A nanobody against a Clostridioides helix-turn-helix protein

The target is a helix-turn-helix domain protein from Clostridioides, possibly a single domain of a larger chain, and the binder is a nanobody of 119 residues. All structures and effects on binding described here are computed rather than measured.

Target sequence: MENIKDESVLKTLREALGLNQSELANILKMTPSAISKIEKNGKPLSDRISSQLSKEFGVREEWLKNKEGKMFADSSDDDLVAEIAANIINSDDKFMKNVIIAFNKLTEDQRNFLINFMKELDK

Starting nanobody: QVQLQESGGGLVQAGGSLRLSCAASGTTISDYPWGWYRQAPGKQREWVAGILRTGSTGYADFVKGRFTISRDNAKNTVFLQMNSLKPEDTAVYYCNRLGPLADGSSIPWGKGTQVTVSS

The site combines hydrophobic target residues (A16, L17, L19, I27, F57, F72) with polar ones (E23, N26, K29, K55, E56) and an acidic stretch around D74 to D79. Numbering runs sequentially along each chain, without an antibody scheme. At the start, the nanobody's CDR1 reaches target F57 and D74, CDR2 lies along N26 to K29 and S54 to G58, and CDR3 meets A16, F72 and D74. Framework W47 rests against target L19, E23 and I27. Each mutant is made from, and compared with, the current lead, initially this starting design.

(1) P33K, in CDR1, is predicted to impair binding severely. The nanobody's proline sits against the ring of target F57, and with lysine the complex has no reliable modelled arrangement. Proline offers a compact nonpolar surface and restricts the backbone, and a long, flexible side chain probably replaces neither property.

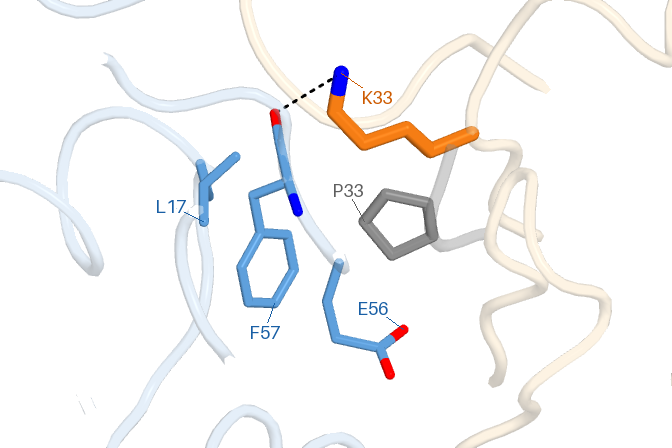
P33K near target L17, E56 and F57, with the old side chain gray, the new one orange and target residues blue, as in all the close-ups. Here and below, any dashes link polar atoms that lie close in one sampled model; the discussion ignores those that don't recur across predictions.

(2) The CDR1 swap T28I comes out ahead in the prediction and becomes the current lead. Threonine makes no consistent contact with the target, whereas isoleucine grazes target D79 and A82. Its larger nonpolar surface may add a little at the edge of the site, but so light a contact is a weak explanation for the gain.

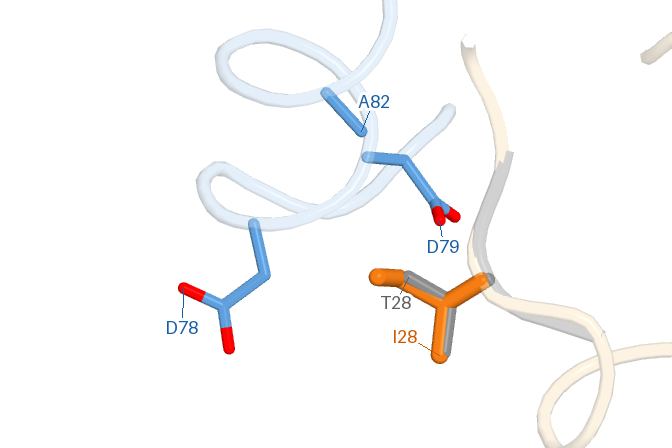
T28I near target D78, D79 and A82, with the old binder superimposed on the new pose.

(3) G58A, in the nanobody's CDR2, is expected to reduce affinity and is set aside. Glycine lies lightly against target N26, I27 and K29, and alanine presses its methyl group against I27. The neighbouring nanobody residues T57 and Y59 use their backbones to hydrogen-bond to target K29 and N26, so even a methyl may crowd this close approach.

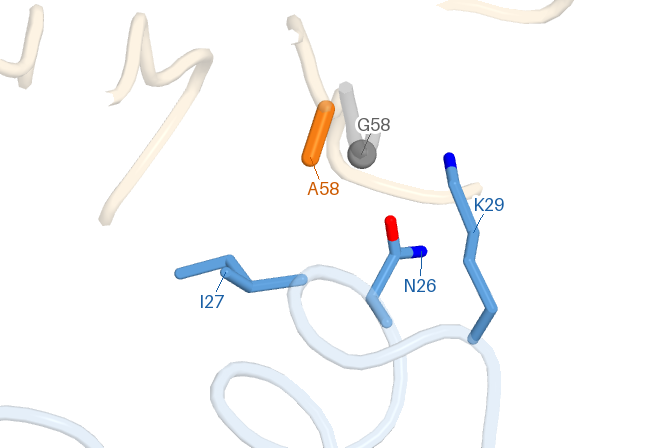
G58A beside target N26, I27 and K29.

(4) With R53I, also in CDR2, the nanobody is predicted to bind more tightly. Arginine hydrogen-bonds to the backbone of target S54 and K55 and lies across E56, F57 and G58. Isoleucine gives up those bonds and the G58 contact, but keeps the main-chain hydrogen bond with E56 and the packing against E56 and F57. Elsewhere, nanobody D31 gains a hydrogen bond to target S76. A shorter, less flexible hydrocarbon plausibly covers the F57 region at a lower cost in ordering and desolvation. This mutant is the new lead.

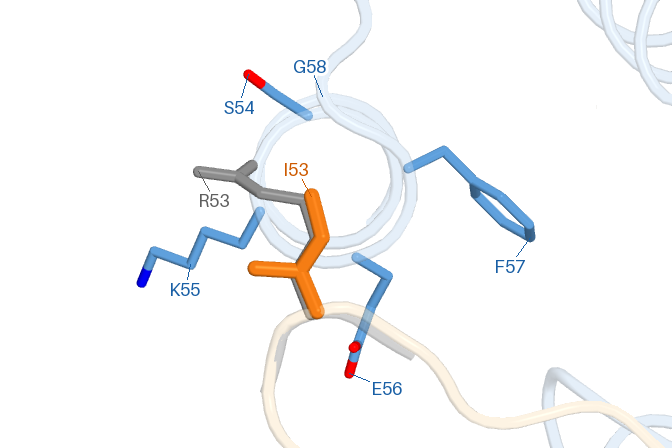
R53I beside target S54, K55, E56, F57 and G58.

(5) G99E, in CDR3, falls far behind in the prediction. The glycine just brushes target A16 and L17, and the glutamate mutant cannot be placed on the target with confidence. There may be little room for a side chain here, and these nonpolar neighbours offer no partner for a carboxylate.

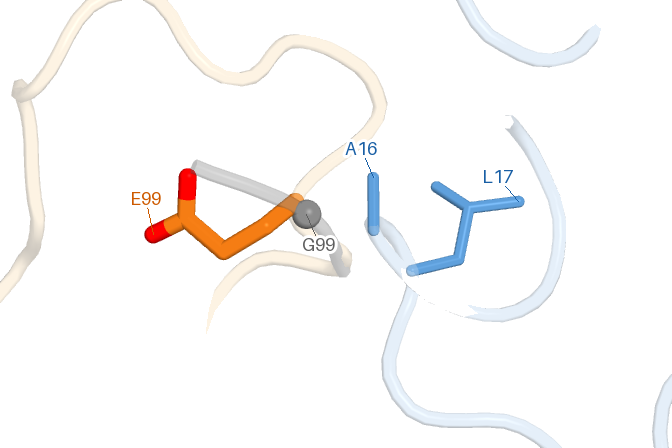
G99E near target A16 and L17, with the mutant superimposed on the earlier design's pose.

(6) The CDR2 swap I53Q is expected to hurt badly. Isoleucine lies against target E56 and F57 and shares a main-chain hydrogen bond with E56, while glutamine yields no dependable pose. Polarity alone cannot be the reason, since arginine was accommodated here. Glutamine may lack both the nonpolar surface of isoleucine and the reach that lets arginine bond to the target backbone.

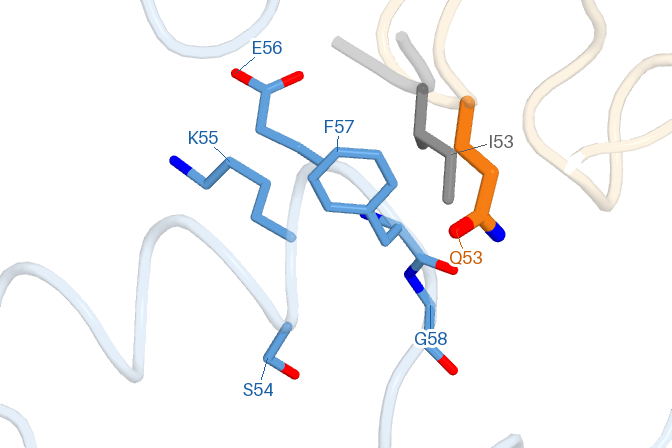
I53Q beside target residues S54 to G58.

(7) Y32N, in CDR1, leaves predicted binding about the same. In the current lead, the tyrosine leans on target D79 and hydrogen-bonds to it, whereas the shorter asparagine finds no lasting partner. Nanobody T27 and I28 also lose their hydrogen bonds to D79, and I28 its contact with D78. Meanwhile, nanobody D31 comes near the like-charged D79, and A102 meets target F72. That so much can change with so little effect suggests that this acidic edge contributes modestly. The lead keeps its tyrosine.

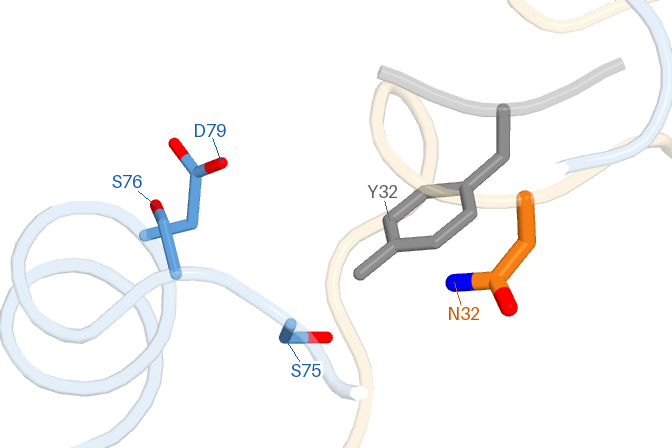
Y32N near target S75, S76 and D79.

(8) G99M, in CDR3, is predicted to bind much more weakly. Where glycine skims target A16 and L17, methionine makes contact with F72, and the hydrogen bond from nanobody D31 to target S76 disappears. Methionine is uncharged, so the difficulty at this position more likely lies in bulk, or in losing the backbone freedom of glycine.

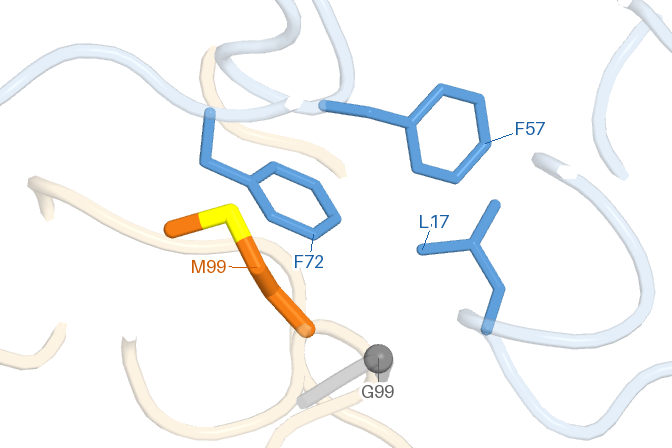
G99M near target L17, F57 and F72, with the old binder superimposed on the new pose.

(9) L52F, in CDR2, comes out behind in the prediction. Phenylalanine touches the same target residues as leucine, I27, E56 and F57, and nanobody L98 settles more firmly against target L19. These contacts do not account for the decline, although a broad, rigid ring may be too large for the space.

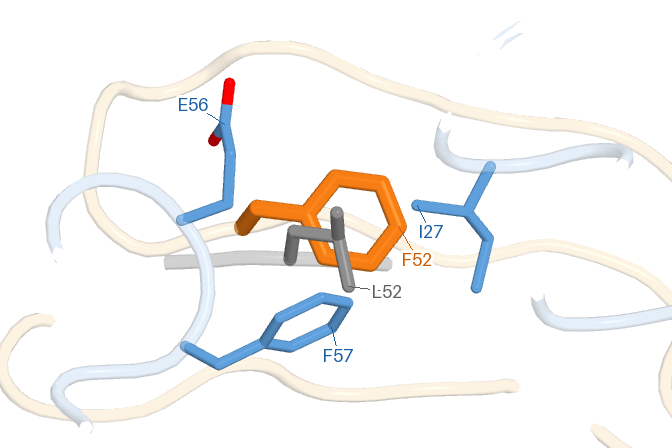
L52F among target I27, E56 and F57.

(10) Tyrosine at the same position, L52Y, is expected to reduce affinity sharply. It too contacts target I27, E56 and F57, but nanobody W47 loses its contact with target L19, and P100 its contact with A16. In CDR1, Y32 gains a hydrogen bond to target S75, while D31 approaches the negative charge of D79. The pattern suggests that the still larger side chain shifts the nanobody away from its hydrophobic contacts.

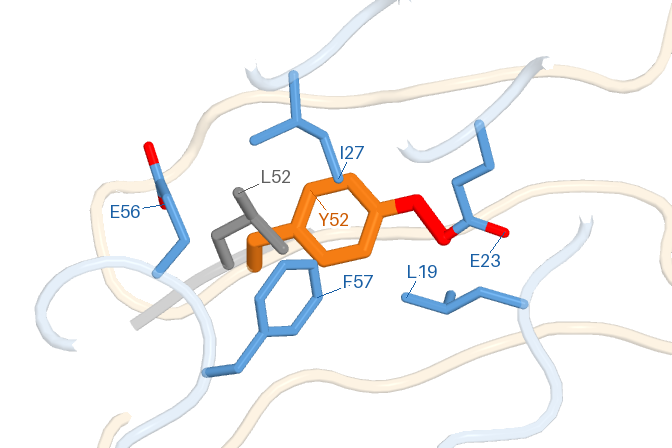
L52Y with target L19, E23, I27, E56 and F57.

(11) The CDR3 swap L98M makes no appreciable difference to predicted affinity. Leucine lies loosely among target L17, L19, I27 and F57, and methionine makes firmer contact with L19. The side chains are similar in size and both nonpolar, which probably lets either serve on this patch. Leucine is retained.

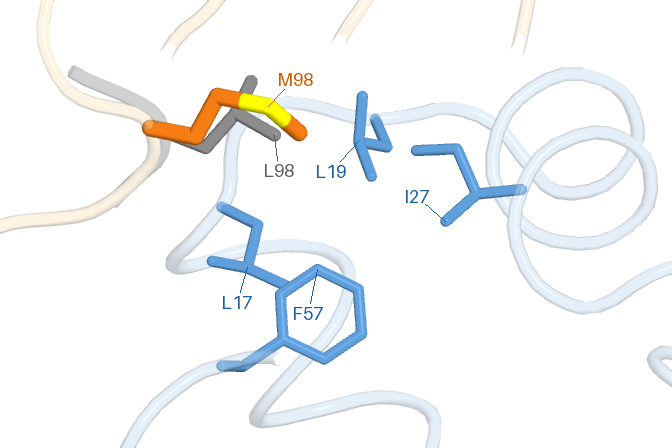
L98M among target L17, L19, I27 and F57.

(12) G99I, in CDR3, is predicted to impair binding greatly. The glycine's light touch on target A16 and L17 gives way to a complex with no trustworthy pose. Charged, flexible nonpolar and branched nonpolar replacements have now all fared poorly, which supports the inference that this position needs the small size or flexibility of glycine.

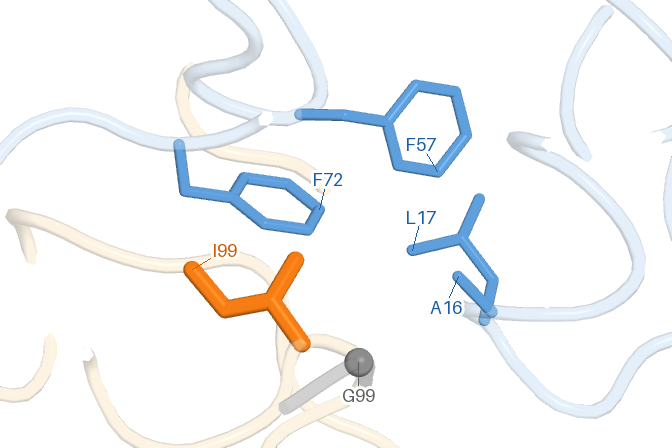
G99I near target A16, L17, F57 and F72, with the mutant superimposed on the earlier design's pose.

(13) P33L, in CDR1, comes out far behind in the prediction. Leucine might seem a natural partner for target F57, against which the proline rests, yet no convincing bound arrangement emerges. Hydrophobicity alone appears insufficient, pointing again to the compact shape or backbone constraint of proline.

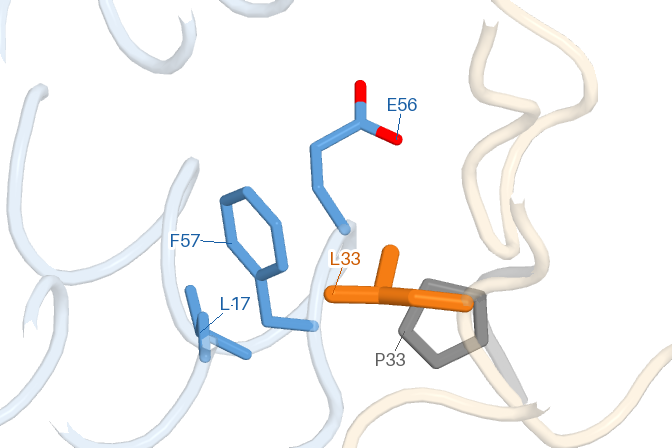
P33L near target L17, E56 and F57, with the mutant superimposed on the earlier design's pose.

(14) For P100A, in CDR3, the prediction is much weaker binding. Proline nestles against target A16 and F72, while alanine keeps no stable contact with the target. The swap removes ring carbons suited to these nonpolar residues, and may also loosen the turn that proline forms with the adjacent G99.

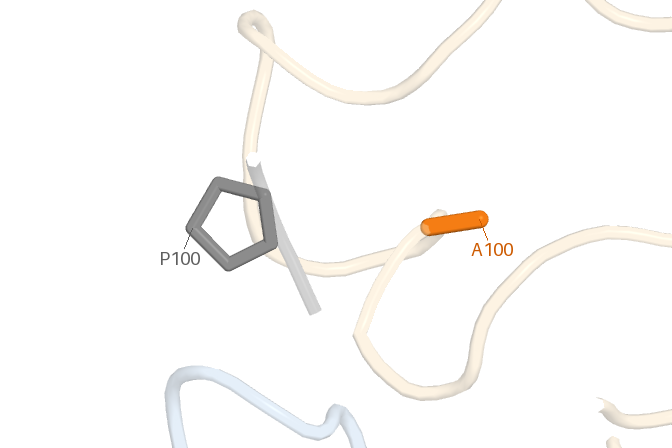
P100A, with the old binder superimposed on the new pose and no target residue near enough to be drawn.

(15) P33F, in CDR1, is expected to hurt considerably. Phenylalanine could in principle pair with the aromatic ring of target F57, but the proline's contact is replaced by no well-defined pose at all. As with lysine and leucine, the likely cause is too much volume, the loss of a backbone restraint, or both.

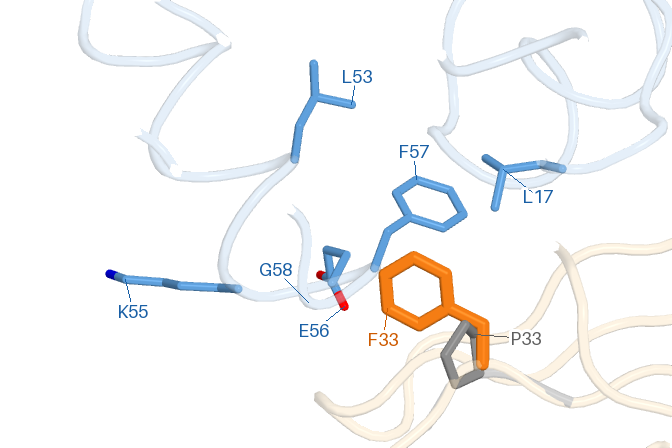
P33F near target L17, E56, F57 and their neighbours, with the mutant superimposed on the earlier design's pose.

(16) L52S, in CDR2, is predicted to improve binding. Serine gives up leucine's contacts with target I27 and F57, but stays against E56 and forms a hydrogen bond with it. Nanobody S56 also gains a hydrogen bond to the backbone of target I27. On the other side of the balance, nanobody D61 loses its bond to target N26, and D31 sits close to the like-charged D79. Together with the aromatic mutants, this suggests that a small polar residue lets CDR2 settle into place while satisfying the glutamate. The swap is carried forward in a new lead.

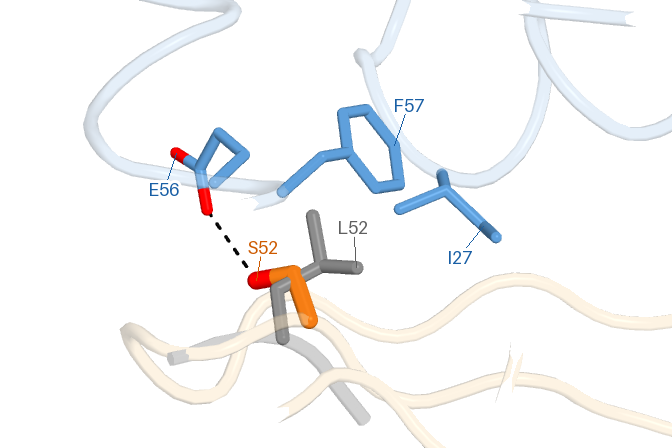
L52S among target I27, E56 and F57.

(17) I28T, which restores the original CDR1 residue, leaves the expected affinity essentially unchanged. Threonine keeps the hydrogen bond from its backbone to target D79 but loses isoleucine's packing against that residue, and nanobody D31 is no longer close to D79. Lost packing and relieved repulsion may cancel. The earlier advantage of isoleucine thus seems to depend on the rest of the design, though it remains in the lead.

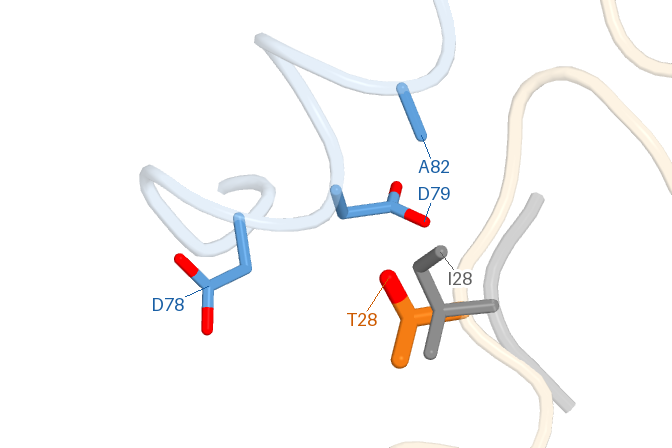
I28T near target D78, D79 and A82.

(18) R97E, at the base of CDR3, is predicted to impair binding heavily and is not kept. Neither arginine nor glutamate makes a persistent contact with the target, so direct contacts do not explain the result. Reversing the charge could cause longer-range repulsion from the acidic stretch around target D79, or disturb the nanobody's own loop structure.

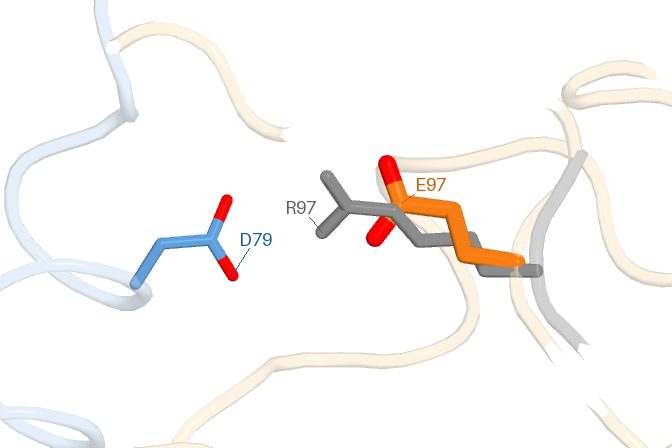
R97E with target D79.

The best design overall carries T28I, L52S and R53I. It comes out far ahead of the starting nanobody in the prediction, and its interface is modelled with confidence.

Final nanobody: QVQLQESGGGLVQAGGSLRLSCAASGTIISDYPWGWYRQAPGKQREWVAGISITGSTGYADFVKGRFTISRDNAKNTVFLQMNSLKPEDTAVYYCNRLGPLADGSSIPWGKGTQVTVSS

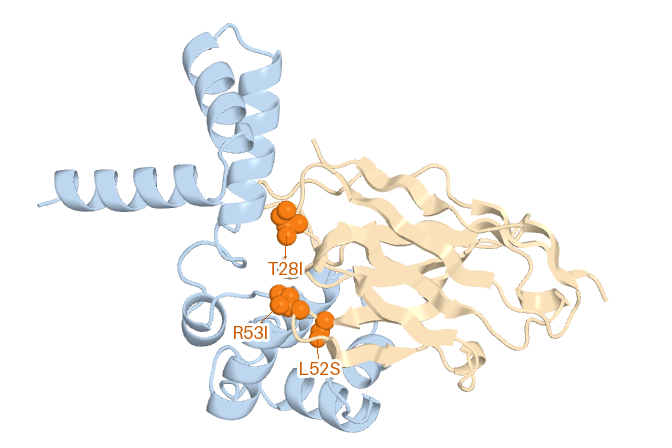
The whole final complex, with the target pale blue, the nanobody pale orange and the side chains that differ from the start as orange spheres.

For this target, the predictions favor a close fit made with compact side chains. Around target E56 and F57, they favor a nanobody with proline at 33, a small hydrogen-bonding residue such as serine at 52, and a branched hydrocarbon such as isoleucine at 53. Beside target A16, L17 and F72, they favor glycine at 99 followed by proline at 100. Glycine is also preferred at nanobody position 58, within the stretch where S56, T57 and Y59 hydrogen-bond to target I27, K29 and N26. Nanobody W47 covers target L19, E23 and I27, and T54 bonds to E56, although neither position was varied.

There is more latitude at nanobody positions 28 and 32, which face target D79, and position 98 accepts either leucine or methionine. The swaps to avoid, according to the predictions, are larger side chains at 33, 58 and 99, aromatic rings at 52, glutamine at 53, alanine at 100, and glutamate in place of R97.